Designing an Antibody Fv Against HCH_05838

The target is HCH_05838, a small protein of the UPF0250 family from Hahella chejuensis. Its binding site spans several β-strands and an adjoining loop, where hydrophobic side chains lie among charged ones.

Target sequence: MTDSQKEAPKIEFPCDYPLKVIGVAGPDFQEVVATIVRAHAPEFDASSIDALDSRNGKYLSLRFSIQAQSEEHIRRLFLDLKAHSAVQMVL

Starting Fv: VH: QVQLQESGAGLVKPSETLSLTCGVAGGSIGSARWSWIRQPPGKGLEWIGEIKKHGKADYNPSLKSRVTISVDTSKSQFSLKLSSVTAADTAVYYCARKEIDDETFGQKLYWGQGTLVTVSS VL: DIQMTQSPSILSASVGDRVTITCRASQSVGIFLAWYQQKPGKAPTLVIYDASRLQSGVPSRFSGTESGTEFTLTISSLQPDDFATYYCQQAYSYPRTFGQGTKLEIK

The two are predicted to dock like this:
Amino acid sequence: MTDSQKEAPKIEFPCDYPLKVIGVAGPDFQEVVATIVRAHAPEFDASSIDALDSRNGKYLSLRFSIQAQSEEHIRRLFLDLKAHSAVQMVL
Amino acid sequence: QVQLQESGAGLVKPSETLSLTCGVAGGSIGSARWSWIRQPPGKGLEWIGEIKKHGKADYNPSLKSRVTISVDTSKSQFSLKLSSVTAADTAVYYCARKEIDDETFGQKLYWGQGTLVTVSS
Amino acid sequence: DIQMTQSPSILSASVGDRVTITCRASQSVGIFLAWYQQKPGKAPTLVIYDASRLQSGVPSRFSGTESGTEFTLTISSLQPDDFATYYCQQAYSYPRTFGQGTKLEIK
Repeated sequence: MTDSQKEAPKIEFPCDYPLKVIGVAGPDFQEVVATIVRAHAPEFDASSIDALDSRNGKYLSLRFSIQAQSEEHIRRLFLDLKAHSAVQMVL
Repeated sequence: QVQLQESGAGLVKPSETLSLTCGVAGGSIGSARWSWIRQPPGKGLEWIGEIKKHGKADYNPSLKSRVTISVDTSKSQFSLKLSSVTAADTAVYYCARKEIDDETFGQKLYWGQGTLVTVSS
Repeated sequence: DIQMTQSPSILSASVGDRVTITCRASQSVGIFLAWYQQKPGKAPTLVIYDASRLQSGVPSRFSGTESGTEFTLTISSLQPDDFATYYCQQAYSYPRTFGQGTKLEIK
């Protein structure tokens, strides 16, 4: 049997979990994302967000970290972020 | 396409201030993130710092007391000043611009060609 | 500061070889890692961003993988143009930090 399953590294919780959220740029986009993240991680420091614009200003990439408590914690956050109409991608 | 060009004095005396500008052609300056990176001859890359569109800069702590990065949007330039230089500051200095692609959301990174600055008494 | 440790420092290889360069972060950087290629006298060029995404115009023989805090750059069949120095860089936290570099030399 040559197809032994490779074990992926396990995430030990709680941990700092980095995320990247890309969406339609607008004056409110960063605050909208911060509000969603704070609902799941009240300790989140929105000033820690690293924002990067697209060339023509259509899109904004937001990179940040949360203290994730579990896989379910991450999953719930991803679902809420992806549900917002301005969000194009969550990584 | 965006092109970056470093300019400034290639020779600086010890204790003086190293001053470089990065000219930007082929793109707007106001929506981008700008970085300075240096590389001493024969050595690796060292991140100096970066500045964001609203003028907030972040610096390498090893250089923070001596470094200032600024942007002038009216001239399409951003600049580096490093005070109190020594021979250890001899390096090739690069400016760089980072953005995301409007279609793929992938990162785009543009580097200048680099300029050698020698600190010599 | 997040320290990035590359191995090996020097790698000797022949055209056609499969080569792997490793970068280890001193703490989690998620996917926020890039690989750069630099040839003598030239600026670095981006090869891989976000740990595994190939930069436009880079040959498909280059790939990146991530497992926890370990990142790899793989060249599946080395070509003459690939002999260069390779750097990893984390873009997760400030200050941004580079690995010390891996020089890939012709055997």

Binder residues are marked HC (heavy chain) or LC (light chain), and unmarked residues belong to the target. Numbering runs sequentially along each chain rather than following an antibody scheme. All structures and effects are computed, and none has been confirmed by experiment. Each design is made from, and compared with, the best one so far, called the baseline.

1. If HC Ile100Leu is introduced into CDR-H3, predicted binding stays about the same. Isoleucine rests against target Leu52, Ser54, Tyr59 and Ser61 and forms main-chain hydrogen bonds with Asp53 and Arg55. Leucine keeps this packing and adds Leu60, but loses the bond to Arg55. The two isomers appear to fill the space comparably, and the baseline is unchanged.

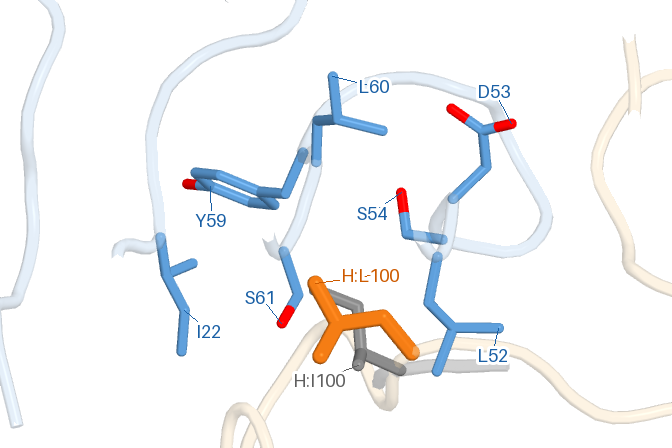
HC Ile100Leu, with the old side chain in gray, the new one in orange and target residues, including Leu52, Tyr59 and Leu60, in blue. In every panel, a dashed line is a polar contact in that particular model; the text counts only contacts that most of the models share.

2. Following HC Phe105Leu in CDR-H3, the target is expected to be bound about as well as by the baseline. The phenyl ring covers Ile22, Tyr59, Gln88 and Met89, and leucine reaches all but Gln88. This largely hydrophobic patch therefore seems not to require an aromatic partner. With nothing gained, phenylalanine stays.

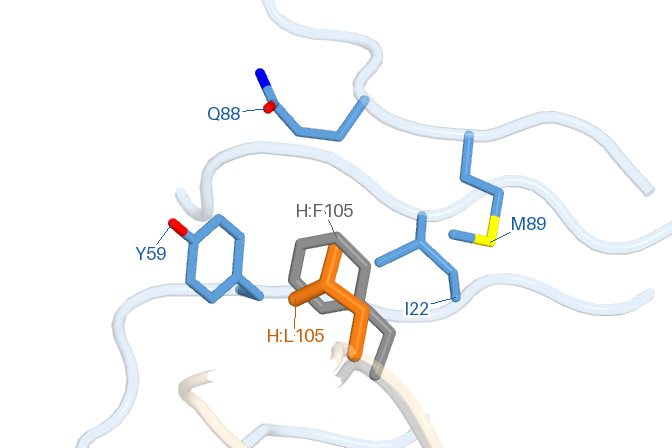
HC Phe105Leu beside target Ile22, Tyr59, Gln88 and Met89.

3. In a word, the prediction for HC Phe105Val is worse. The complex cannot be modelled reliably, so valine's contacts are unknown. Its short, β-branched side chain may cover the patch around Ile22 and Tyr59 less fully than phenylalanine or leucine does.

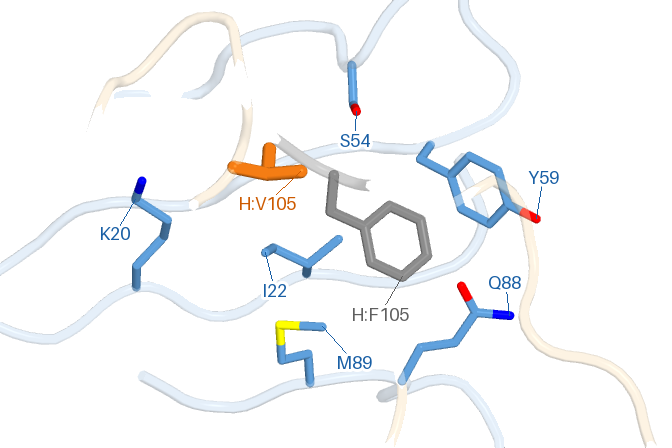
HC Phe105Val with target Lys20, Ile22, Tyr59 and Met89.

4. Calculations indicate that HC Asp102Phe in CDR-H3, combined with LC Phe32Val in CDR-L1, disfavors complex formation. The aspartate hydrogen-bonds to Ser54 and Asn56, while LC Phe32 lies against Pro18, Leu19, Lys20 and Arg63. One mutation removes a polar group and the other shrinks a broad packing surface. No dependable structure emerges, and either or both could be responsible.

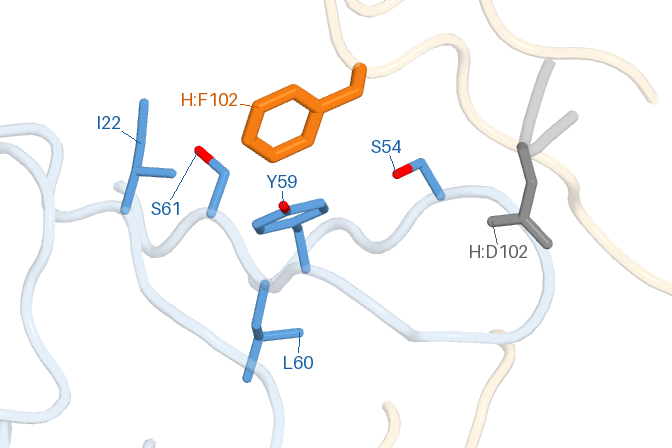
HC Asp102Phe near target Ile22, Ser54 and Tyr59, with the old binder laid onto the new pose.

5. If HC Ile100Ser is introduced, binding is predicted to weaken. The Fv's placement becomes uncertain, but a small polar side chain is plausibly a poor substitute for the hydrocarbon that isoleucine or leucine presses against Leu52 and Tyr59.

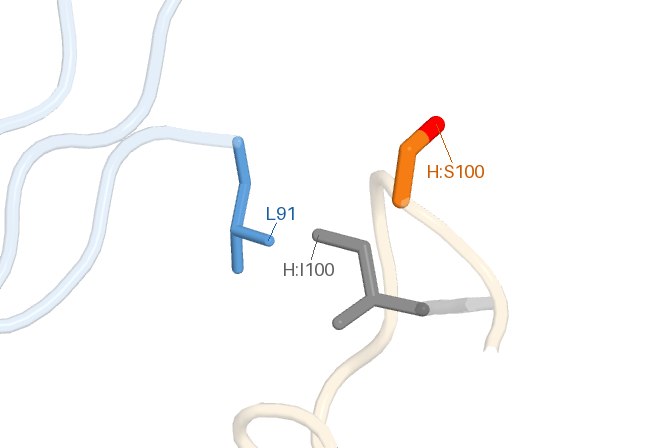
HC Ile100Ser and target Leu91, with the old binder superimposed on the new pose.

6. Following HC Arg33Leu in CDR-H1, the target is expected to be bound less well. Arginine forms a salt bridge with target Asp50, hydrogen-bonds to the Ala51 backbone and touches Leu52. Leucine can supply neither polar interaction, which probably explains the loss, although the new geometry is unresolved.

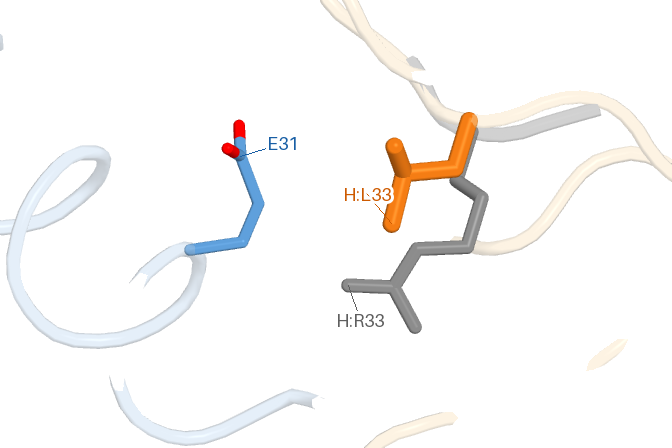
HC Arg33Leu and target Glu31, with the old binder laid onto the new pose.

7. The one-word forecast for LC Arg96Val in CDR-L3 is worse. This arginine also pairs with target Asp50, while lying near the positive Arg63. The mutant gives no trustworthy pose, but the result suggests that the salt bridge is worth more than any relief from repulsion. The starting Fv remains the baseline.

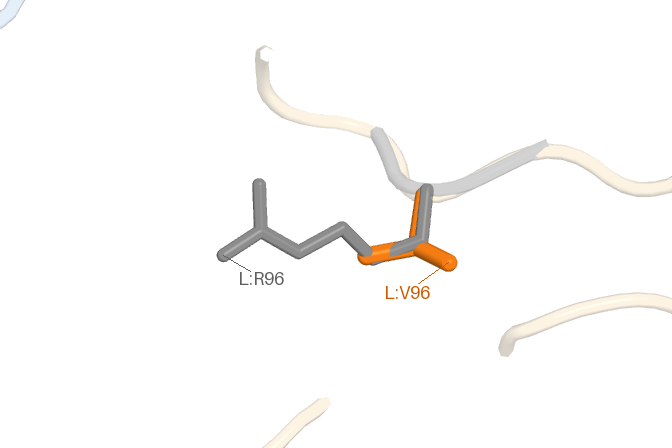
LC Arg96Val, with the old binder superimposed on the new pose.

8. Calculations indicate that LC Gly30Thr in CDR-L1 favors complex formation. Glycine only grazes Pro18, whereas threonine has a side chain to set against the proline ring. That packing apparently outweighs the contacts lost nearby, those of LC Phe32 with Lys20 and of LC Tyr92 with Pro18 and Ser65. This design becomes the baseline.

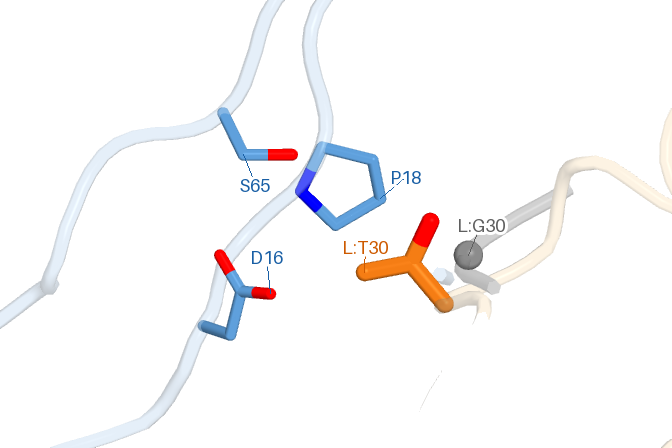
LC Gly30Thr beside target Asp16, Pro18 and Ser65.

9. If HC Asp102Glu is introduced, predicted binding improves. In the current baseline, aspartate hydrogen-bonds only to Ser54. Glutamate keeps that bond, adds one to the Asn56 backbone and lies against Ser54 and Tyr59. Its extra methylene group seems to provide reach and packing surface without altering the charge. The mutation is carried forward.

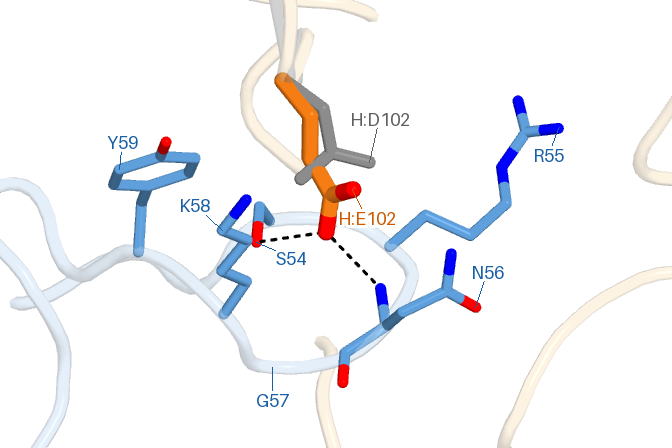
HC Asp102Glu beside target residues Ser54 to Tyr59.

10. Following HC Ser31Asn in CDR-H1 together with HC Glu102Asp, the target is expected to be bound far less well. Where serine merely brushes the target, asparagine hydrogen-bonds to Asp53 and contacts Leu60. Aspartate bonds to Ser54 and Asn56 but no longer reaches Tyr59. The Fv also shifts, costing HC Arg33 its contacts with Ala51 and Leu52, and HC Lys53 its packing against Asp53. Giving up glutamate probably contributes, but the two effects are not separated. New hydrogen bonds evidently do not guarantee a better interface.

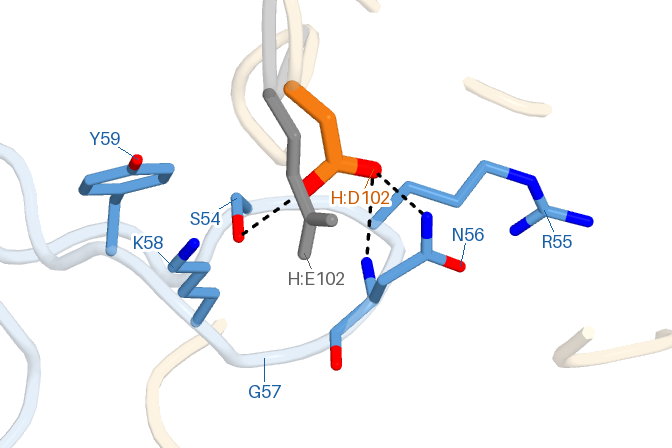
HC Glu102Asp with target Ser54, Arg55, Asn56 and Tyr59.

11. In a word, the prediction for HC Ile100Leu combined with LC Tyr92Arg is better. Leucine extends the isoleucine's packing to Tyr59 and Leu60. In CDR-L3, the baseline tyrosine makes only glancing contact, whereas arginine forms a salt bridge with Asp16 and a hydrogen bond to Ser65. Since leucine alone is neutral in design 1, the new charge pair is the likelier cause, though the background differs. Both mutations enter the baseline.

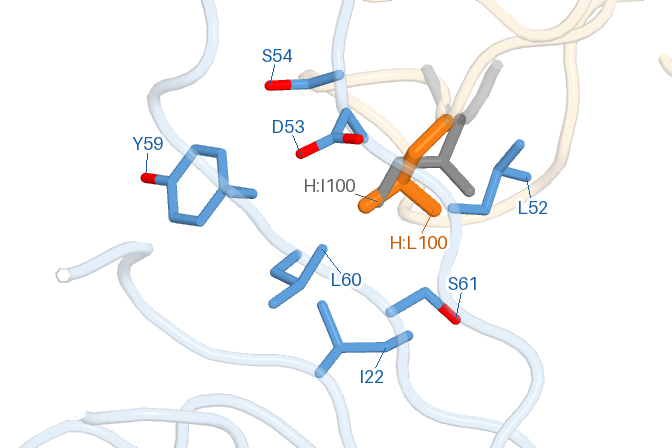
HC Ile100Leu among target Leu52, Ser54, Tyr59, Leu60 and Ser61.

12. Calculations indicate that LC Ile31Val in CDR-L1 is roughly neutral toward complex formation. Both side chains rest on Pro18, so isoleucine's additional carbon appears to contribute little. The mutation is not retained.

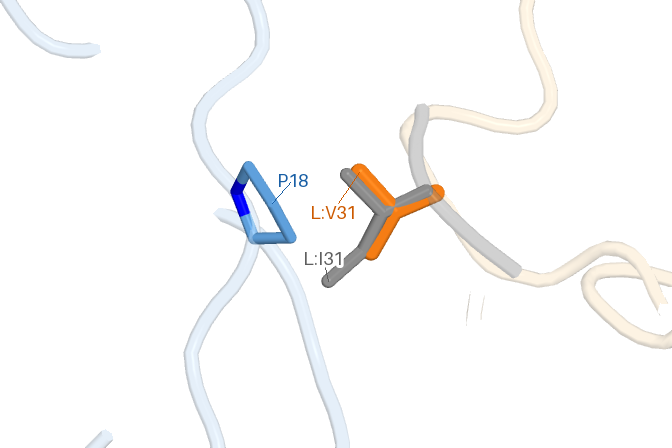
LC Ile31Val beside target Pro18.

13. If HC Phe105Val and LC Ser28Asn are introduced together, predicted binding weakens greatly. The phenylalanine covers the patch around Ile22, while the CDR-L1 serine scarcely meets Asp16. The new contacts cannot be assigned with confidence. Design 3 makes valine the main suspect, but asparagine may add to the loss.

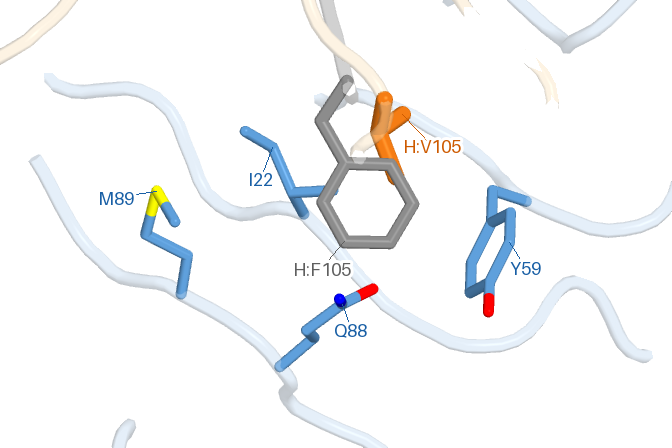
HC Phe105Val with target Ile22, Tyr59, Gln88 and Met89.

14. Following HC Leu100Pro, the target is expected to be bound much more weakly. Leucine provides both side-chain packing and a main-chain hydrogen bond with Asp53. Proline lacks an amide hydrogen and restricts the backbone, so it could disrupt both, although no reliable structure is available to show this.

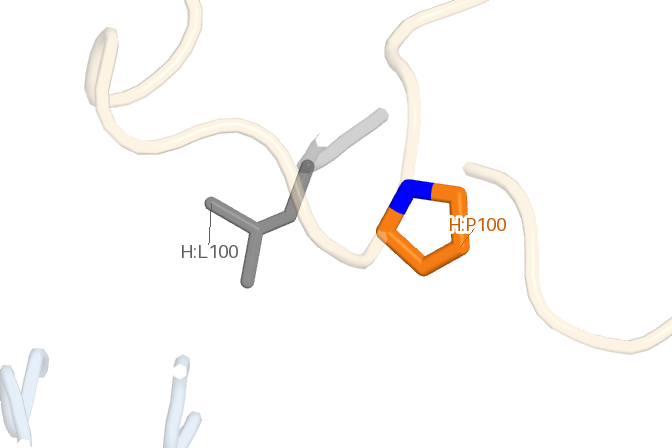
HC Leu100Pro, with the old binder laid onto the new pose.

15. The one-word forecast for LC Arg96Lys is worse. Like arginine, lysine pairs with target Asp50 and sits near Arg63, so the direct contacts do not explain the difference. Elsewhere, HC Leu100 loses Leu60 and LC Arg92 loses Ser65. Arginine's broad guanidinium group may hold a geometry that charge alone cannot.

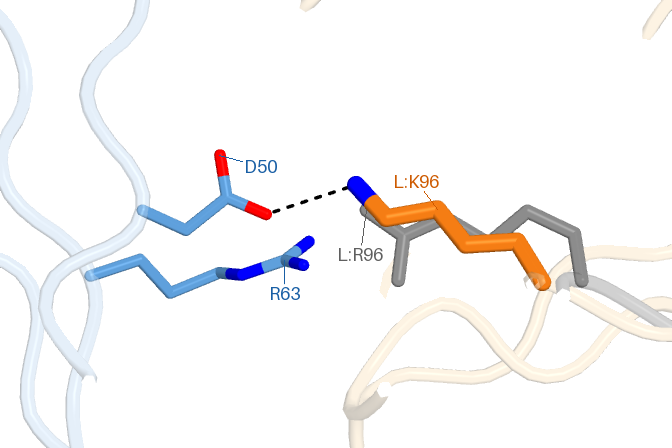
LC Arg96Lys beside target Asp50 and Arg63.

16. Calculations indicate that HC Leu100Asn with HC Glu102Asp strongly disfavors complex formation. The first makes the side chain facing Leu52 polar, and the second shortens the one lying along Ser54 and Tyr59. Designs 5 and 9 suggest that both are costly, but the pose is uncertain and their shares are unknown.

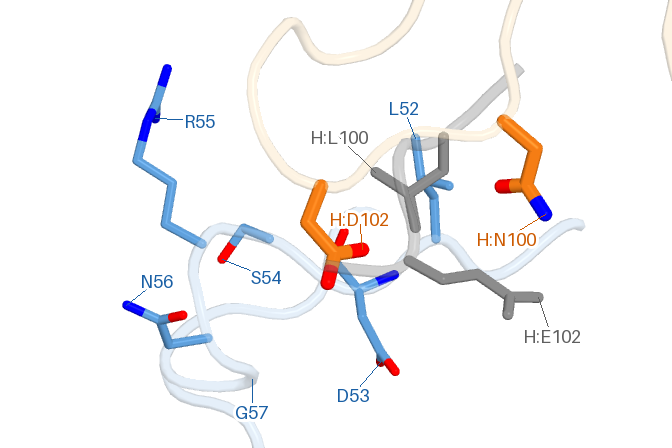
HC Leu100Asn and HC Glu102Asp near target Leu52 to Gly57, with the old binder superimposed on the new pose.

17. If HC Leu100Ile is introduced, predicted binding stays about the same. Isoleucine keeps the main-chain bond with Asp53 but gives up Tyr59 and Leu60, and LC Arg92 loses its bond to Ser65. This reversion separates the mutations of design 11 and points to LC Arg92, probably through its salt bridge, as the source of that gain. The baseline keeps leucine.

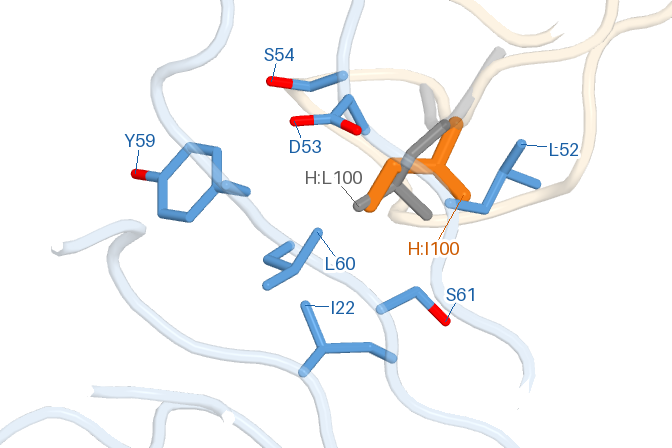
HC Leu100Ile among target Leu52, Asp53, Ser54 and Ser61.

18. Following HC Phe105Thr, the target is expected to be bound less well. Threonine still touches Ile22 and Met89 and gains a backbone hydrogen bond to Lys20, but it loses Tyr59 and Gln88. Some packing by HC Arg33, HC Leu100 and LC Thr30 also disappears. Like the similarly shaped valine, threonine seems too short for this patch.

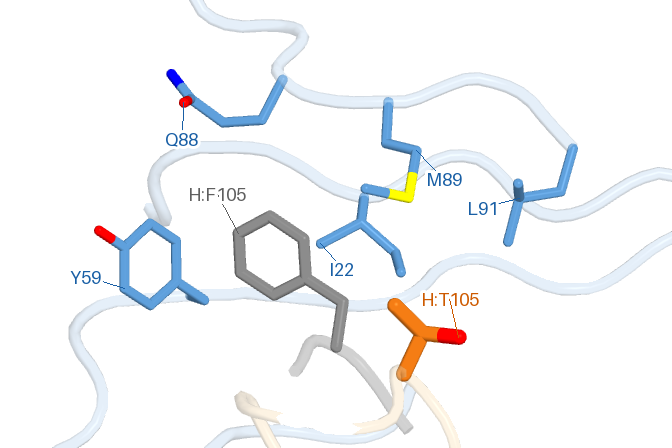
HC Phe105Thr beside target Ile22, Tyr59, Gln88 and Met89.

The best Fv overall is design 11, which carries HC Ile100Leu, HC Asp102Glu, LC Gly30Thr and LC Tyr92Arg. It is predicted to bind far better than the starting Fv, and its interface is modelled with moderate confidence.

Final Fv: VH: QVQLQESGAGLVKPSETLSLTCGVAGGSIGSARWSWIRQPPGKGLEWIGEIKKHGKADYNPSLKSRVTISVDTSKSQFSLKLSSVTAADTAVYYCARKELDEETFGQKLYWGQGTLVTVSS VL: DIQMTQSPSILSASVGDRVTITCRASQSVTIFLAWYQQKPGKAPTLVIYDASRLQSGVPSRFSGTESGTEFTLTISSLQPDDFATYYCQQARSYPRTFGQGTKLEIK

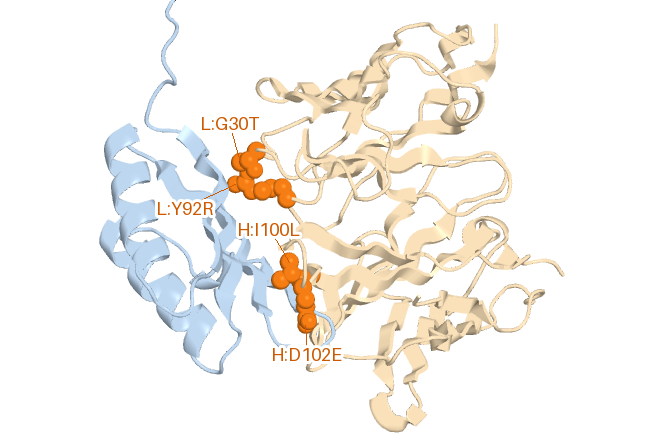
The final complex, with the target in pale blue, the binder in pale orange and side chains that differ from the start as orange spheres.

Against this target, the predictions favor a CDR-H3 with two substantial hydrophobic anchors. HC position 100 takes leucine or isoleucine against Leu52, with a backbone free to pair with Asp53. HC position 105 takes phenylalanine or leucine to cover Ile22, Tyr59 and Met89. Between them, glutamate at HC position 102 suits Ser54 and Tyr59 better than aspartate does.

Around these anchors, the predictions favor arginines facing the target's acidic residues: HC Arg33 and LC Arg96 at Asp50, and LC Arg92 at Asp16. Beside Pro18, they prefer threonine to glycine at LC position 30 and accept isoleucine or valine at LC position 31. They disfavor a small polar residue or proline at HC position 100, short β-branched residues at HC position 105, and the loss of either arginine at target Asp50, where even lysine falls short at LC position 96.